# Side-chain replacements in a minibinder for acylphosphatase

The target is an acylphosphatase from Carnobacteriaceae.

Target sequence: MNNFFSQIKSLFNGDSQKEVAPVSSSTTTPMNEPTNLNVKKVRLIVEGRVQGVGFRYTTKQVADRIGVYGIVRNENDGSVYIEVNGDPKKVDDFIEEIRHSPSPSGKVDHVTLEEDASIEERVKFSITN

Starting binder sequence: SRRRRLRRLLERLIDLAADLGYGITKKEEEEMERMADRHAAEAPEERYERVMQTMRNMIREYERQVKELEAAEANQ

Co-folded model of the target and the binder:
Amino acid sequence: MNNFFSQIKSLFNGDSQKEVAPVSSSTTTPMNEPTNLNVKKVRLIVEGRVQGVGFRYTTKQVADRIGVYGIVRNENDGSVYIEVNGDPKKVDDFIEEIRHSPSPSGKVDHVTLEEDASIEERVKFSITN
Amino acid sequence: SRRRRLRRLLERLIDLAADLGYGITKKEEEEMERMADRHAAEAPEERYERVMQTMRNMIREYERQVKELEAAEANQ
């Protein structure tokens, strides 16, 4: 199960829709244009006692409860990396929860924040490693 | 309808895949939805049913994996 998107594409390719003309999708505005449509996109780098303490799992629980999307993963330097997208107020609420550690066993010492329009907009919040 | 039934399975699979750590983008979701809609509209009945059954099998396997993953994550 190395690539979910590819598995789904392969599942439907048995339809042999190779003759489908590019009827419209290329004429619509690309979705990777500026993200000023009320979606806030932020990168967080979280430092502290944040690995091995349920931090990623509880971060996902917080994101799902608030209704924001993105990814969370451990980094080799001991920090936790987060990308989050969503309604600006909800993203701000999420960031505040992270600052106070969503994990009772964890401790957040510092959070580096960066708004970044290049972050891919996601539809769920996922632990990616 | 075929479209609604196929969309329901796809939406369930996307939720499960996200829980397994696939960072699914909005562009990917929209493309998969278009593919599912086209399949539901155009596929012969037997191909449609085979895809539906394959997706049910994938859902069952992904649900098993998510349960194992959630138990492991709760202990960290």

Every structure and binding outcome here is predicted by computation, not measured.

## 1. p.Tyr22Glu

Binder Tyr22, in the loop after helix 1, rests against target Asn3 and Phe4, and its backbone hydrogen-bonds to Ser126. Is p.Tyr22Glu predicted to gain affinity?

Yes, predicted affinity improves, and this candidate becomes the running best. Glu22 keeps the Phe4 and Ser126 contacts, while binder Gln76 loses its hydrogen bonds to target Gly54 and Arg56. The ring seems dispensable, but the contacts don't explain the gain.

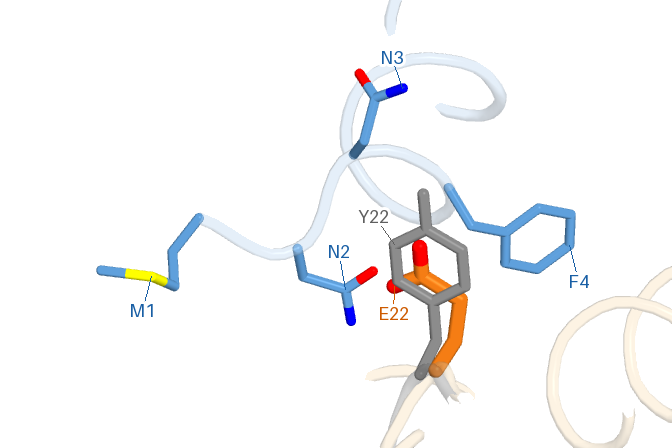
The p.Tyr22Glu site near target Asn3 and Phe4, with the old side chain gray, the new one orange and target residues blue. Each close-up shows one of several predicted models, with close polar atoms joined by dashes; only those that persist from model to model count as bonds in the text.

## 2. p.Glu31Ala and p.Leu69Lys

Binder Glu31 in helix 2 lies against target Phe5, while Leu69 in helix 3 has no lasting contact. Assume p.Glu31Ala and p.Leu69Lys are introduced. Is binding predicted to drop?

No, it's predicted to rise, and both carry forward. Ala31 still meets Phe5, and Lys69 grazes target Ile127. Removing a charge beside an aromatic ring may help, but neither replacement can be credited alone.

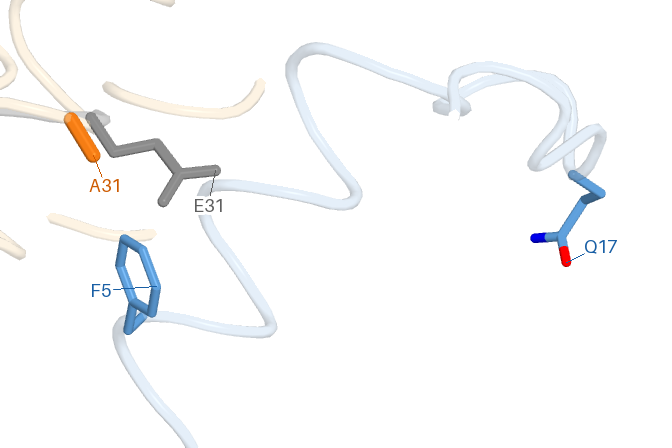
The p.Glu31Ala site with target Phe5 and Gln17.

## 3. p.Ala17Phe and p.Ala31Leu

Binder Ala17 in helix 1 touches target Phe4, and Ala31 touches Phe5. Do p.Ala17Phe and p.Ala31Leu make a better or a worse binder?

A much worse one, by prediction. Both larger side chains keep their partners, so the contacts reveal little. One or both may be too bulky for the space.

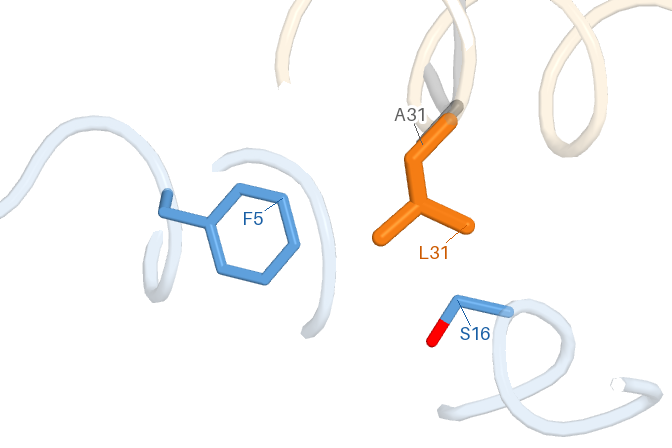
The p.Ala31Leu site with target Phe5 and Ser16.

## 4. p.Gly21Leu

Binder Gly21, in the loop after helix 1, brushes target Ser126, Ile127 and Thr128. Is p.Gly21Leu likely to hurt the interaction?

Yes, it likely hurts badly, and the binder can no longer be placed reliably. Glycine allows backbone angles that leucine resists and takes up almost no room. Either property could matter this close to the target's strand.

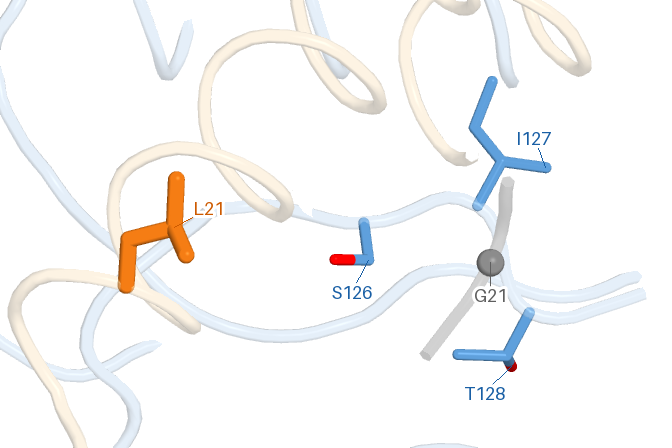
The p.Gly21Leu variant laid onto the earlier pose, beside target Ser126, Ile127 and Thr128.

## 5. p.Gln76Asn

Gln76, the binder's last residue, only skims target Gly54 in the running best. Does p.Gln76Asn raise predicted affinity?

No, predicted affinity is about the same, so Gln76 stays. The shorter amide has no persistent target contact, but there is probably little to lose here at this stage.

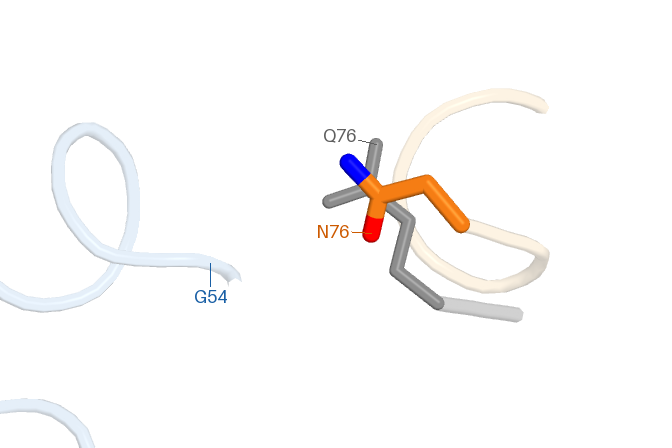
The p.Gln76Asn site near target Gly54.

## 6. p.Asp15Phe

Binder Asp15 in helix 1 forms a salt bridge with target Lys124. With p.Asp15Phe in place, is binding predicted to drop?

Yes, it's predicted to drop sharply. Phe15 leans on Lys124 but cannot balance its charge. A large, greasy ring probably suits this charged spot much less than an acid does.

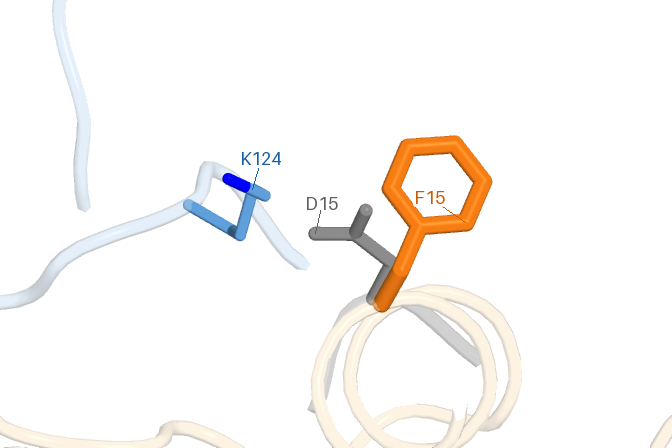
The p.Asp15Phe site with target Lys124.

## 7. p.Met32Gly

Binder Met32 in helix 2 nestles among target Phe4, Phe5 and Ile8. Does p.Met32Gly leave the binder better or worse?

Far worse in the prediction, with no dependable binding pose. Glycine removes the side chain that fills this hydrophobic cluster, and it may also destabilize the helix.

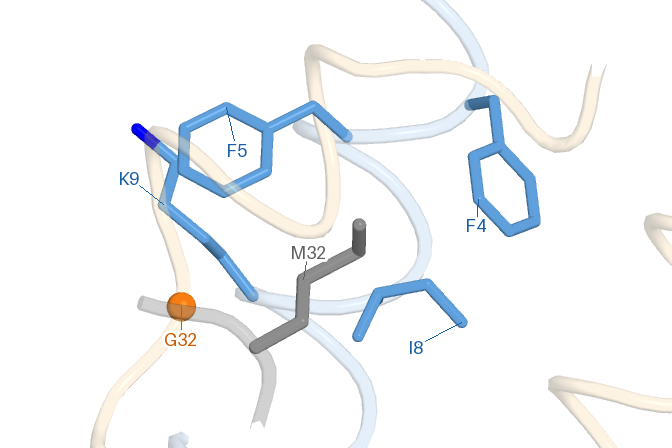
The p.Met32Gly variant laid onto the earlier pose, with target Phe4, Phe5, Ile8 and Lys9.

## 8. p.Ala18Ser

Binder Ala18 in helix 1 sits against target Lys124, and its backbone hydrogen-bonds to Ser126. Is p.Ala18Ser likely to harm the interaction?

No, the interaction probably stays about the same, and Ala18 is retained. Ser18 keeps those contacts and adds a side-chain hydrogen bond to Ser126, but binder Asp19 loses its salt bridge to target Lys60. Gain and loss may cancel.

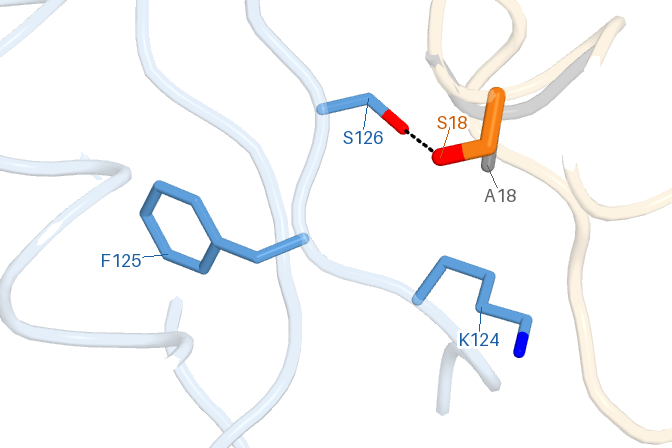
The p.Ala18Ser site with target Lys124, Phe125 and Ser126.

## 9. p.Asp15Glu

Binder Asp15 still pairs with target Lys124. Is p.Asp15Glu a predicted gain in affinity?

No, computed affinity is essentially unchanged, so Asp15 stays. The longer Glu15 gives up the salt bridge and only grazes Lys124. This suggests that phenylalanine's penalty comes from its bulk or missing charge, rather than from breaking that particular bridge.

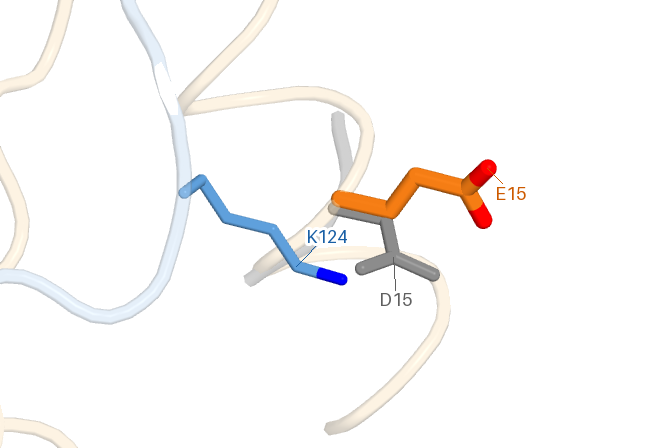
The p.Asp15Glu site with target Lys124.

## 10. p.Met55Ile

Binder Met55 in helix 3 presses against target Leu11. Suppose p.Met55Ile is introduced. Is binding predicted to fall?

Yes, it's predicted to fall. Ile55 still reaches Leu11, but binder Tyr62 loses its hydrogen bond to target Gln7. Isoleucine branches close to the backbone and may disturb packing that flexible methionine accommodates.

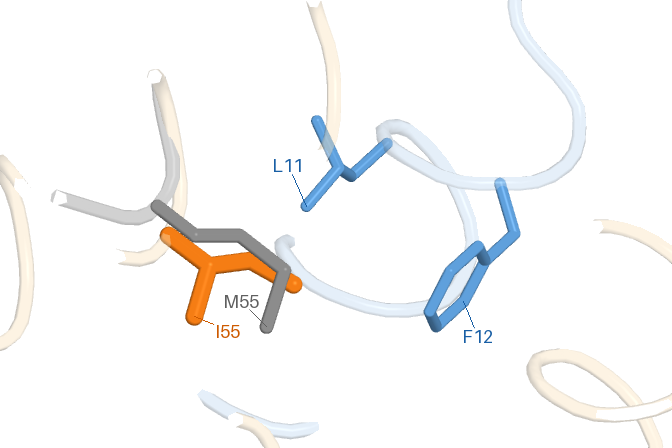
The p.Met55Ile site with target Leu11 and Phe12.

## 11. p.Glu22Lys and p.Tyr62His

Binder Glu22 and helix 3's Tyr62 both touch target Phe4. Glu22's backbone also hydrogen-bonds to target Ser126, and Tyr62 to Gln7. Do p.Glu22Lys and p.Tyr62His give a better or a worse binder?

A far worse binder, the prediction says. The pose shifts, both hydrogen bonds disappear, and the new residues hardly reach Phe4. Binder Leu10 also loses target Ile8. The charge reversal, the smaller ring or both could be responsible.

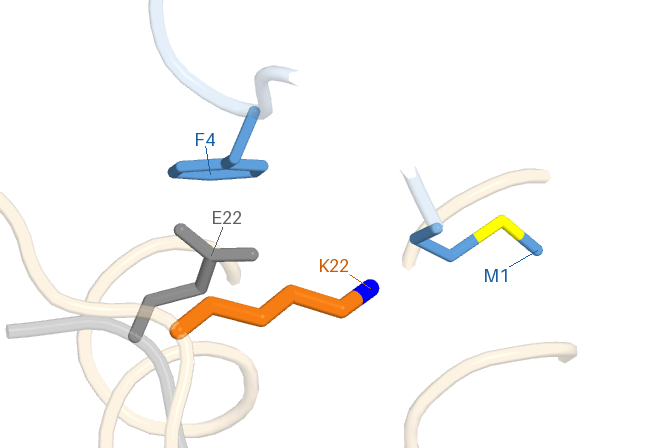
The p.Glu22Lys site near target Met1 and Phe4, with the old binder laid onto the new pose.

## 12. p.Ala17Arg

Binder Ala17 puts its methyl group against target Phe4. Is p.Ala17Arg likely to hurt the interaction?

Yes, it likely does serious harm, although Arg17 still contacts Phe4. Together with the earlier Phe17 candidate, this suggests a site with little room for large side chains. Here the added charge may contribute too.

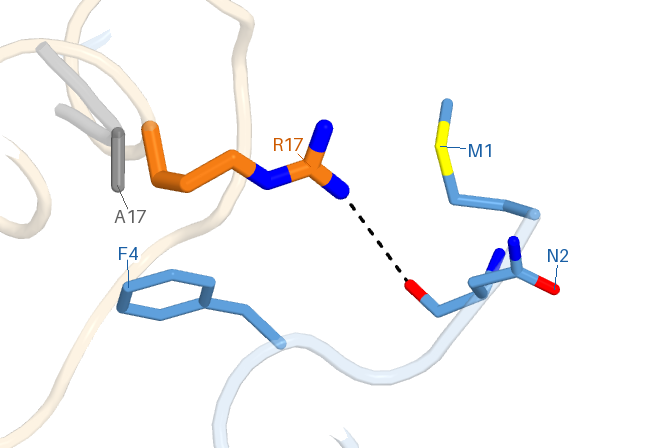
The p.Ala17Arg site with target Met1, Asn2 and Phe4.

## 13. p.Glu29Lys

Binder Glu29 in helix 2 rests on target Val123. Does p.Glu29Lys improve predicted affinity?

No, predicted affinity hardly moves, and Glu29 is kept. Lys29 also touches Val123, probably because either side chain offers a nonpolar stem. Binder Lys26 loses its Val123 contact and its salt bridge to target Glu121, at little apparent cost.

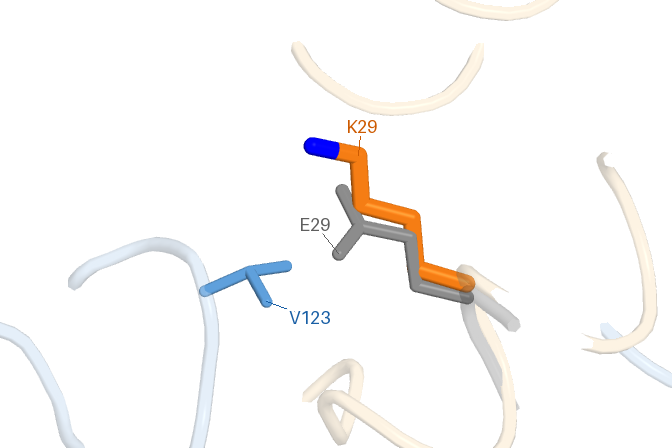
The p.Glu29Lys site with target Val123.

## 14. p.Thr25Glu and p.Glu73Tyr

Binder Thr25, just before helix 2, contacts target Glu120, while Glu73 in helix 3 lightly touches Tyr57 and Ile127. Assume p.Thr25Glu and p.Glu73Tyr are made. Is binding predicted to drop?

Yes, it's predicted to drop steeply, and no trustworthy pose emerges. Glu25 might repel target Glu120, or Tyr73 might crowd its neighbors. This candidate cannot separate the two.

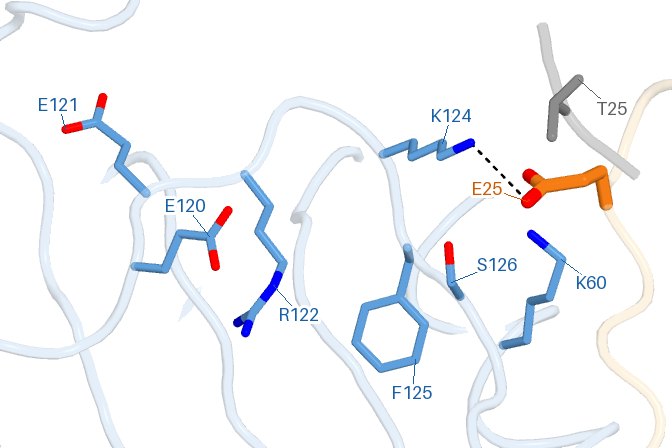
The p.Thr25Glu site with target residues including Glu120, Glu121 and Arg122.

## 15. p.Glu73Asp

Binder Glu73 makes only glancing contact with target Tyr57 and Ile127. Does p.Glu73Asp turn this into a better or a worse binder?

A better binder by prediction, and the new running best. Asp73 settles against both residues, and binder Gln76 gains backbone hydrogen bonds to target Gly52 and Val53. The shorter acid may let the end of helix 3 sit closer.

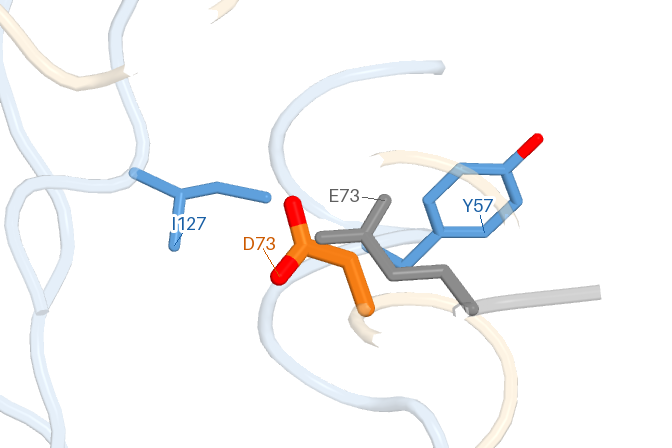
The p.Glu73Asp site with target Tyr57 and Ile127.

## 16. p.Leu13Glu and p.Asp73Tyr

Binder Leu13 in helix 1 lies against target Phe4, and Asp73 against Tyr57 and Ile127. Are p.Leu13Glu and p.Asp73Tyr likely to hurt the interaction?

Yes, they likely hurt it severely, leaving the pose uncertain. Glu13 would put a charge into hydrophobic packing. Tyr73 is again suspect, but it is never tested alone.

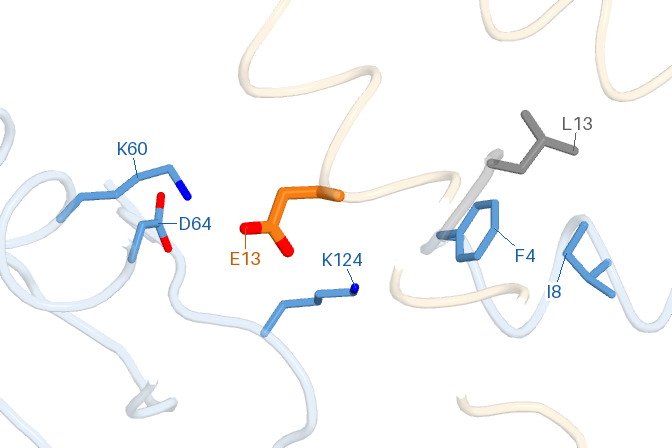
The p.Leu13Glu variant laid onto the earlier pose, with target residues including Phe4 and Ile8.

## 17. p.Gln76Arg

Binder Gln76 now makes backbone hydrogen bonds with target Gly52, Val53 and Gly54, and also hydrogen-bonds to Arg56. Is p.Gln76Arg predicted to gain affinity?

No, it reduces predicted affinity. Arg76 keeps only the Gly54 bond and brings a positive charge close to target Arg56. Repulsion probably loosens the binder's tail.

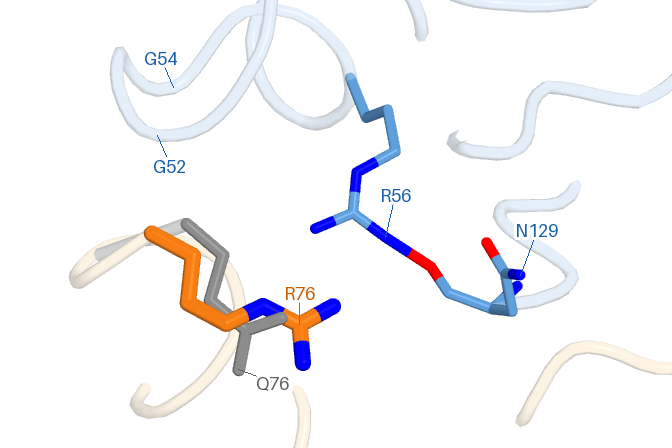
The p.Gln76Arg site with target Gly52, Gly54 and Arg56.

## What this target wants from a binder

The overall best is candidate 15, which carries p.Tyr22Glu, p.Glu31Ala, p.Leu69Lys and p.Glu73Asp. It is predicted to bind far better than the starting design, and its interface is modelled with confidence.

Final binder sequence: SRRRRLRRLLERLIDLAADLGEGITKKEEEAMERMADRHAAEAPEERYERVMQTMRNMIREYERQVKEKEAADANQ

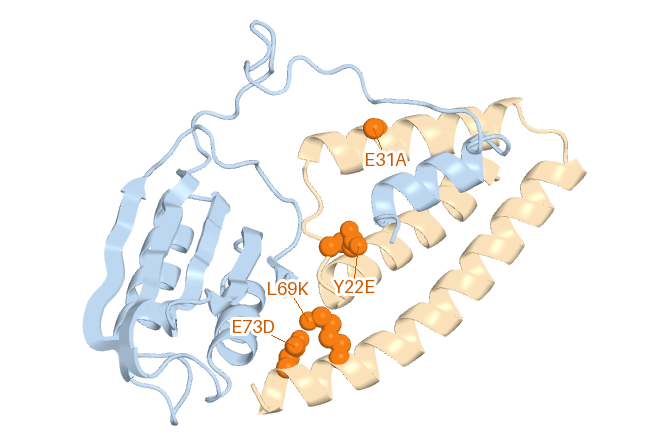
The final complex, with the target pale blue, the binder pale orange and side chains that differ from the start as orange spheres.

The predictions favor a close hydrophobic fit around the target's Phe4, Phe5, Ile8, Leu11 and Phe12. Binder Leu13, Met32, Met55 and Tyr62 help supply it, with the clearest evidence for the two methionines. Small residues are favored at binder positions 17 and 21, and alanine at 31 is part of the improved design.

Along the target's Glu121 to Ser126 stretch, the modelled interface relies on backbone hydrogen bonds from binder residues 18, 22, 24 and 26. Glutamate is favored over tyrosine at binder position 22, and either acid serves at 15, facing target Lys124. Binder position 29 accepts either charge, and 18 accepts alanine or serine.

Near target Tyr57 and the Gly52 to Gly54 loop, the predictions favor a short aspartate at binder position 73 and a neutral amide at 76. They disfavor long or bulky side chains at 17 and 21, phenylalanine at 15, glycine at 32, isoleucine at 55 and a positive charge beside target Arg56.